The target is a MobA-like NTP transferase domain-containing protein from Hyphomicrobiales. Its site combines a largely nonpolar patch with basic side chains and a serine-rich helix.

Target sequence: MTNKQELSDQFAKPDISVAIIILAAGRSSRMSPEAGHKLLSTFDGVPLVRRMALRAIESKAIGIYAVTGFRHKQIEACLVGLDMTIAFNPAFASGLSSSLSVGLNIPGVTDHNGVLILLADMPSITTHNLDQLIDAFATSKGRSIVRAAHAGTSGNPVILPNGLYAQALTLTGDRGARTLIENCDLDIIEVDIGEAAIVDVDTQSDLQMLGGVPSAR

The starting design, a 66-residue helical minibinder: MSEREREVRRIAEENAENLKEQLEESGDSLEELLRAYRTVFALQHGEEKAEELVRELRRAIEELMQ

Co-folded model of the target and the binder:
């Protein structure tokens, strides 16, 4: 009885499943030349990309995936031992849409009712924030787009229902899912998760203001 | 040179510096990286254009590394 209940909790599968794709392929071009990759910067001694992966793994999501690109071997080394699948996008210069396409084509990703697109450079996103979004998606029966927001400003992450996967694969450039969201007929649920929805690391000043420590080149 | 050929060259040149860095940084072979590029170009541009892009990328990297 005890072992059966414990196993039931471990293997409980939600009626509405969400995969997380962590986008970690971009360059750190606006960091100083002496700073390393922003995703290798540490918060409390842990690289940013690893922190974000751990939070995703702890969430209600069923599958955790990452797309790497710029300095992919260093980024991937930070993810060793984690229960996730990693794909490499050498063509990250083609923009965010190429990394999303790579992510959507990882085996298993499109088996879920939705995909949560998590940008690895948003250090304030918590596991609780991810669960808020996943819960909203489940409440919609997986039919609505879910988008994080703060005080009426749309932000990240977003959850795309599986009905949008084919259209997402046609996206180009750096506008990513925004154009898709604006041009589709699906309902959009916005979830206010606070400033986490809009805060990212782009410059060394951003990193320092958020309490991060740059990595060595 | 046609508009298509200009676009193919532009995309290849955008990627050639990153490819050079990847070769120097990672220890991956050129052929491994070009196969990965082919896959992603096919997702974004279709199979026929991906083959053109890979050919032009190979030309661009060879020139860059002279």
């Amino acid at each position: 009885m005890t072992n059966k209940q414990e196993l039931s909790d471990q293997f409980a599968k939600p009626d509405i499943s969400v995969a997380i794709i962590i986008l970690a392929a971009g360059r750190s071009s606006r960091m100083s030349p002496e700073a390393g990759h922003k995703l290798l910067s540490t918060f409390d001694g842990v690289p940013l990309v690893r922190r974000m992966a751990l939070r995703a793994i702890e969430s209600k999501a069923i599958g955790i995936y990452a797309v790497t690109g710029f300095r992919h071997k260093q980024i991937e080394a930070c993810l060793v031992g984690l229960d996730m699948t990693i794909a490499f996008n050498p063509a990250f210069a083609s923009g965010l849409s190429s990394s999303l396409s790579v992510g959507l084509n990882i085996p298993g990703v499109t088996d879920h009712n939705g995909v949560l697109i998590l940008l690895a450079d948003m250090p304030s996103i918590t596991t609780h924030n991810l669960d808020q979004l996943i819960d909203a998606f489940a409440t919609s029966k997986g039919r609505s787009i879910v988008r994080a927001a703060h005080a009426g400003t749309s932000g990240n992450p977003v959850i795309l229902p599986n009905g949008l996967y084919a259209q997402a694969l046609t996206l180009t450039g750096d506008r990513g899912a925004r154009t898709l969201i604006e041009n589709c007929d699906l309902d959009i649920i916005e979830v206010d998760i606070g400033e986490a929805a809009i805060v990212d690391v782009d410059t060394q000043s951003d990193l320092q203001m958020l309490g991060g420590v740059p990595s060595a080149r | 040179m046609s508009e298509r050929e200009r676009e193919v060259r532009r995309i290849a040149e955008e990627n050639a510096e990153n490819l050079k860095e990847q070769l120097e940084e990672s220890g991956d072979s050129l052929e491994e990286l070009l196969r990965a590029y082919r896959t992603v170009f096919a997702l974004q541009h279709g199979e026929e254009k991906a083959e053109e892009l890979v050919r032009e990328l190979r030309r661009a990297i060879e020139e860059l590394m002279q």

All structures here are modeled, and the effects on binding are estimates that no experiment has tested. Each round alters the incumbent, the best design so far, and its replacements carry forward only if predicted affinity rises.

What do E14→F and E25→R do together, when binder E14 grazes target A93 and E25 forms a salt bridge with target R71?

Predicted affinity is much lower. F14 rests against A93, while R25 sits near target R71 and R217, and some packing elsewhere disappears. Charge repulsion is a likely cause, though neither replacement is tested alone.

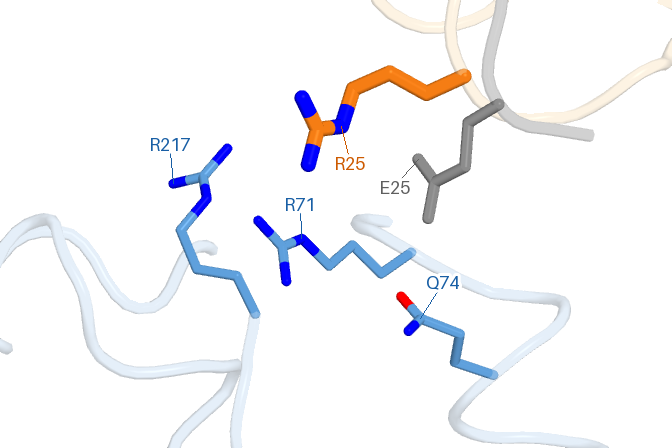
E25→R near target R71, Q74 and R217, with the old side chain gray, the new one orange and target residues blue. Only one of the repeated predictions is pictured each time, with dashes for its possible hydrogen bonds; a bond that most other predictions lack is treated as absent in the text.

How does F41→L fare, given that this second-helix phenylalanine only brushes target A91 and S94?

It leaves predicted affinity far lower, and the binder cannot be placed reliably. Such light contacts do not explain the drop; the ring may help support the binder's helices.

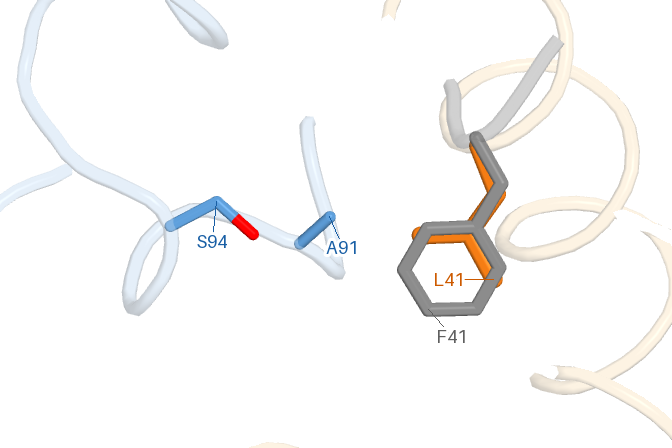
F41→L beside target A91 and S94.

What follows from Q22→G, where the first-helix glutamine lies against target P90 and hydrogen-bonds to its backbone?

Much lower predicted affinity follows. Glycine makes no lasting target contact, so the lost bond and packing probably matter, and its flexibility may also loosen the helix.

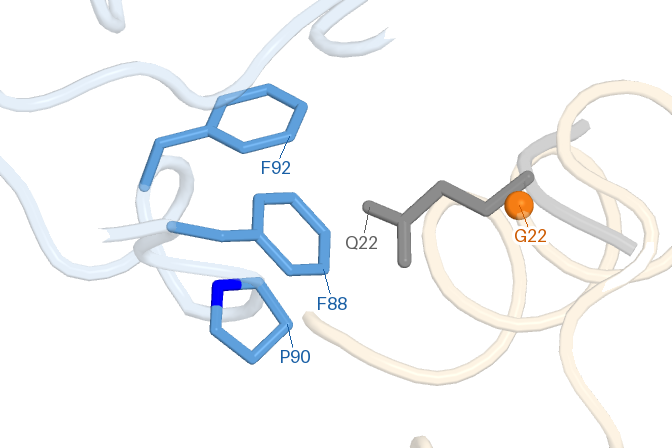
Q22→G with target F88, P90 and F92.

And E21→A, at a first-helix glutamate that pairs with target R27?

Predicted affinity is lower. Alanine has no stable contact with the target, suggesting that the salt bridge contributes.

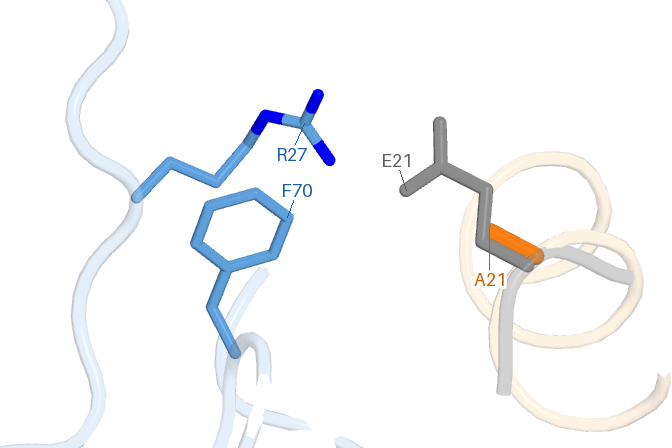
E21→A near target R27 and F70.

What about S26→I, at a loop serine that touches target K73 and hydrogen-bonds to it through the binder's backbone?

Here predicted affinity is far lower, with no dependable model of the complex. A bulky, branched side chain may suit this loop's shape poorly.

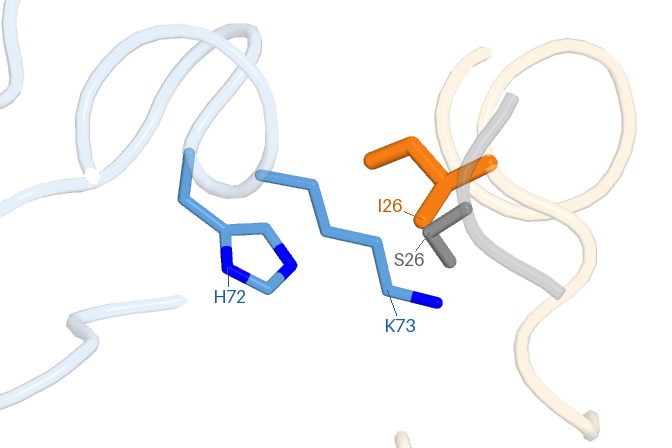
S26→I beside target H72 and K73.

What happens with Q44→H, where the second-helix glutamine rests on target S98 and hydrogen-bonds to its backbone and to target S97 and S101?

The design has much lower predicted affinity, and its placement is uncertain. A rigid ring perhaps cannot reproduce the bonding geometry of glutamine's flexible side chain.

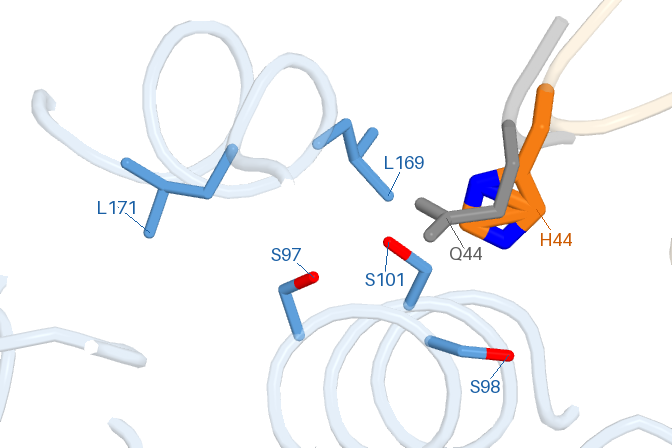
Q44→H among target S97, S98, S101, L169 and L171.

How do N15→L and D28→F fare, when binder N15 skims target P90, A91, A93 and S94, and loop residue D28 hydrogen-bonds to target H72 and pairs with K73?

Together they give far lower predicted affinity. L15 meets S94, F28 finds no steady partner, and the binder shifts, trading several contacts for others. Losing aspartate's polar links may be responsible, but the leucine's share is unknown.

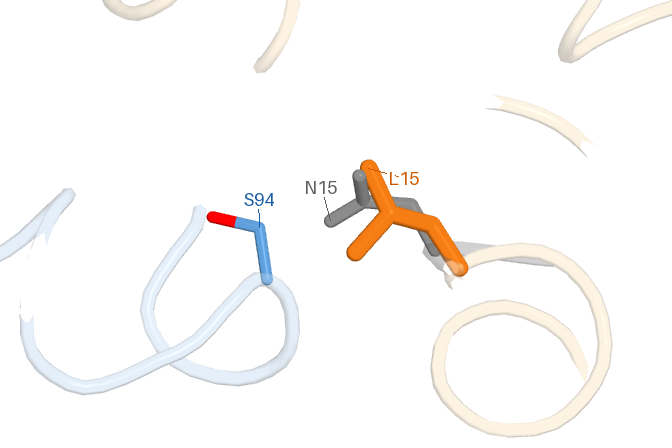
N15→L near target S94, with the old binder overlaid on the new pose.

What comes of N18→Y with F41→V, given that binder N18 hydrogen-bonds to target R27 and leans on F92, while F41 grazes target A91 and S94?

Predicted affinity comes out lower. Y18 lies against target R27, F92 and A93 without the hydrogen bond, V41 hardly reaches A91, and binder Y37 loses its bond to the target's P90 backbone. Those missing bonds may be the cost, and either replacement could contribute.

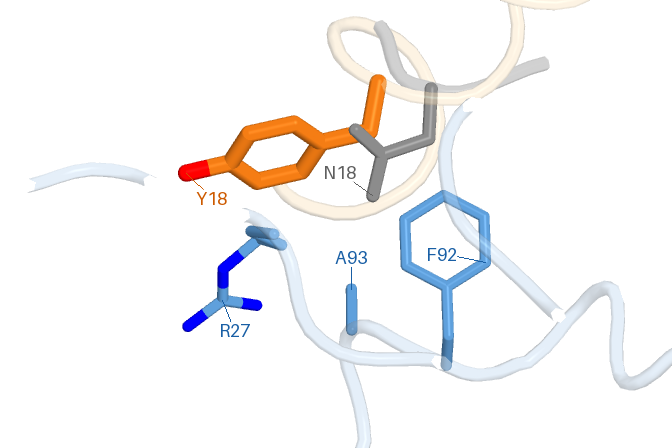
N18→Y with target R27, F92 and A93.

What if Q22→Y accompanies L43→R, where the glutamine bonds to the target's P90 backbone and the leucine nestles against target S101, V102 and N105?

Predicted affinity is far lower, and no trustworthy pose emerges. Tyrosine may fail to replace glutamine's bond, or arginine's charge may be unwelcome beside nonpolar V102.

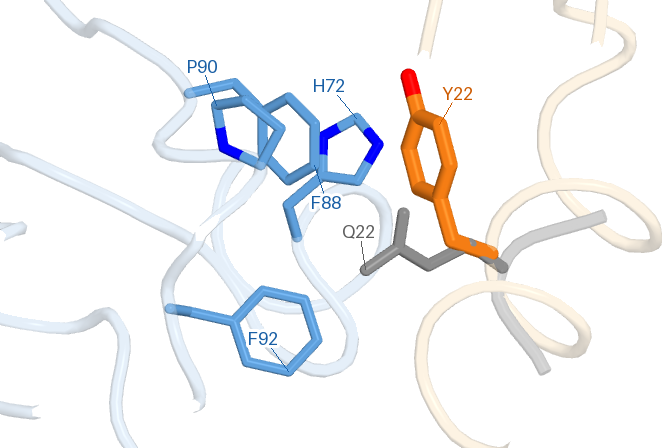
Q22→Y near target H72, F88, P90 and F92.

What does A60→L do, at a third-helix position with no steady target contact?

Predicted affinity is higher, and this design becomes the incumbent. Leucine also stays off the target, so contacts offer no explanation. It might improve packing within the binder.

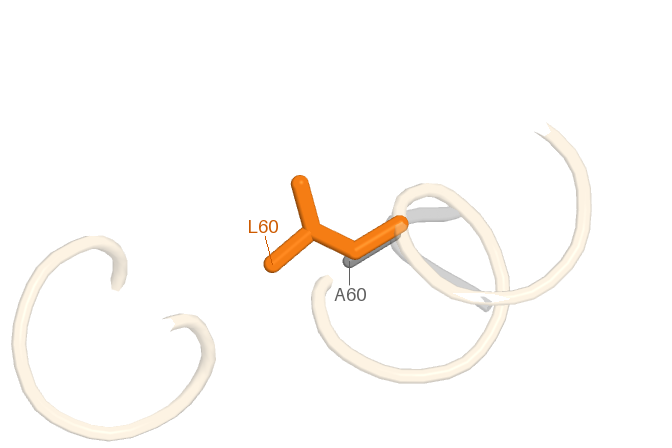
A60→L, with no target residue close enough to draw.

With L60 in place, how about L23→V and I61→G, in the first and third helices, neither in steady contact with the target?

The pair gives higher predicted affinity, and both join the incumbent. Neither new residue engages the target. An adjustment of the helices is conceivable, but the cause and each replacement's part remain unclear.

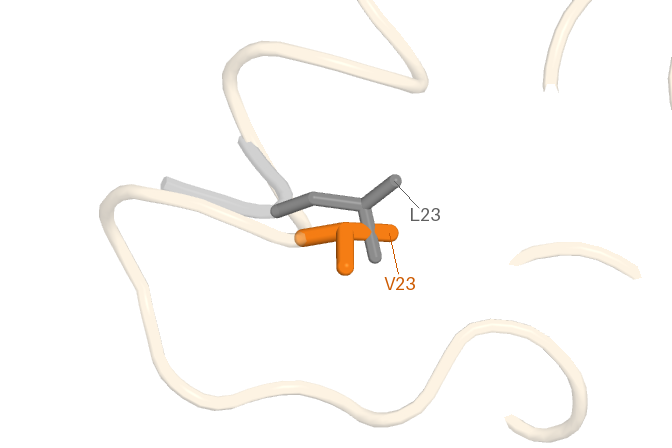
L23→V, with no target residue within drawing range.

What results from N15→Y and S26→T, where the asparagine lightly touches target P90, A91, A93 and S94, and the serine's backbone bonds to target K73?

Predicted affinity is much lower than the incumbent's. Y15 settles on A91, T26 only brushes target R71, H72 and K73, and binder N18 loses its bond to target R27. Threonine, like isoleucine, branches near the backbone, which may strain the loop, although tyrosine could also be responsible.

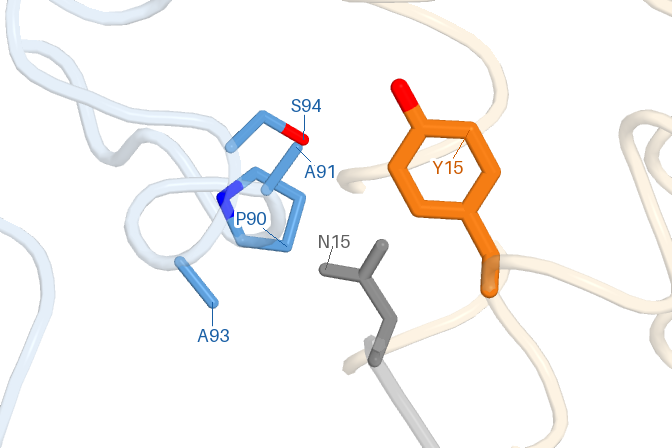
N15→Y beside target P90, A91, A93 and S94.

How does N18→Q fare, lengthening the first-helix side chain that bonds to target R27 and touches F92?

This round yields far lower predicted affinity. Glutamine keeps both contacts, while binder V40 gains contact with target P90 and L43 loses it with target V102. These small changes hardly explain the drop; the extra length may fit awkwardly.

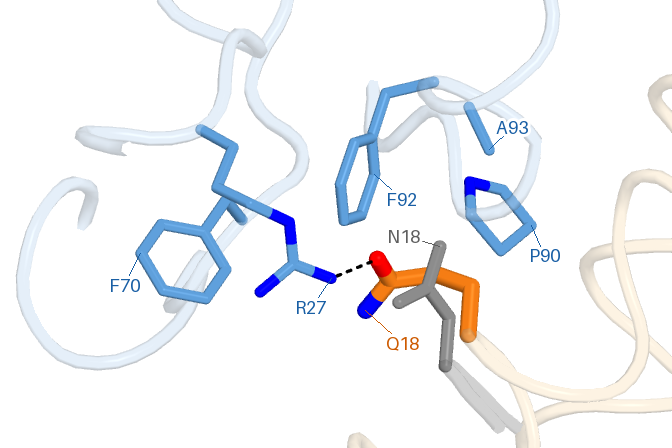
N18→Q among target R27, F70, P90, F92 and A93.

And N18→A, shortening that same partner of target R27 and F92?

Predicted affinity is higher, so A18 enters the incumbent. Alanine still touches F92 but gives up the R27 bond. Binder E14 and N15 now hydrogen-bond to target S94, and Q22 regains its bond to the target's P90 backbone. A small residue plausibly lets the helix seat better, consistent with the glutamine and tyrosine results.

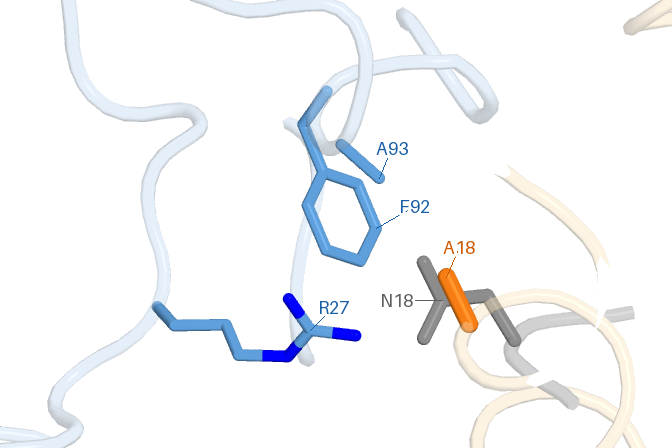
N18→A with target R27, F92 and A93.

What of A36→I, where the second-helix alanine sits against target F88 and P90?

Predicted affinity is essentially unchanged, and the incumbent keeps alanine. Isoleucine touches the same residues, so the added bulk seems tolerated without benefit.

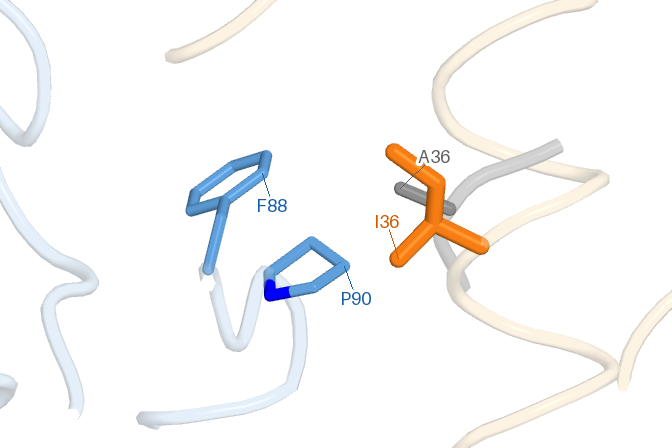
A36→I beside target F88 and P90.

Which design is best overall?

It carries N18→A, L23→V, A60→L and I61→G. Its predicted affinity is far higher than the starting design's, and its interface is modeled with confidence.

Its sequence: MSEREREVRRIAEENAEALKEQVEESGDSLEELLRAYRTVFALQHGEEKAEELVRELRRLGEELMQ

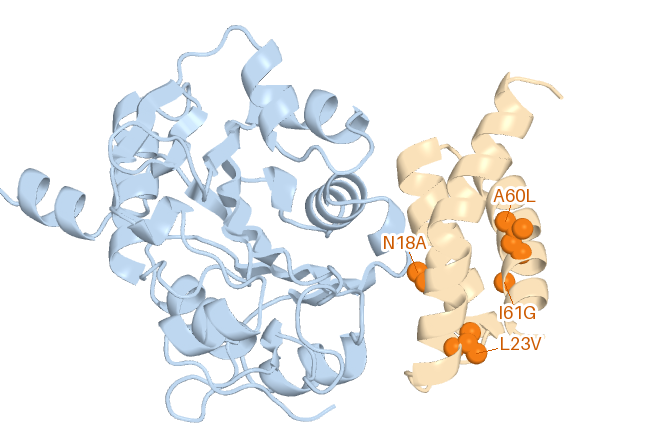
The whole final complex, with the target pale blue, the binder pale orange and side chains that differ from the start as orange spheres.

What does this target want from a binder?

The predictions favor acidic side chains facing its basic ones: binder E21, E25 and D28 opposite target R27, R71 and K73, respectively. Binder L33, A36, Y37, V40 and L43 provide nonpolar packing across target F88 to A91 and V102. Binder Q22 and Y37 donate hydrogen bonds to the target's P90 backbone, polar E14 and N15 bond to target S94, and Q44 rests on target S98.

Within the binder, the predictions also favor a small residue at 18, serine at 26 and phenylalanine at 41, along with L60 and the V23/G61 pair away from the interface. They argue against removing or reversing the acidic charges, branching at 26, enlarging 18, or exchanging the glutamines for glycine at 22 or histidine at 44.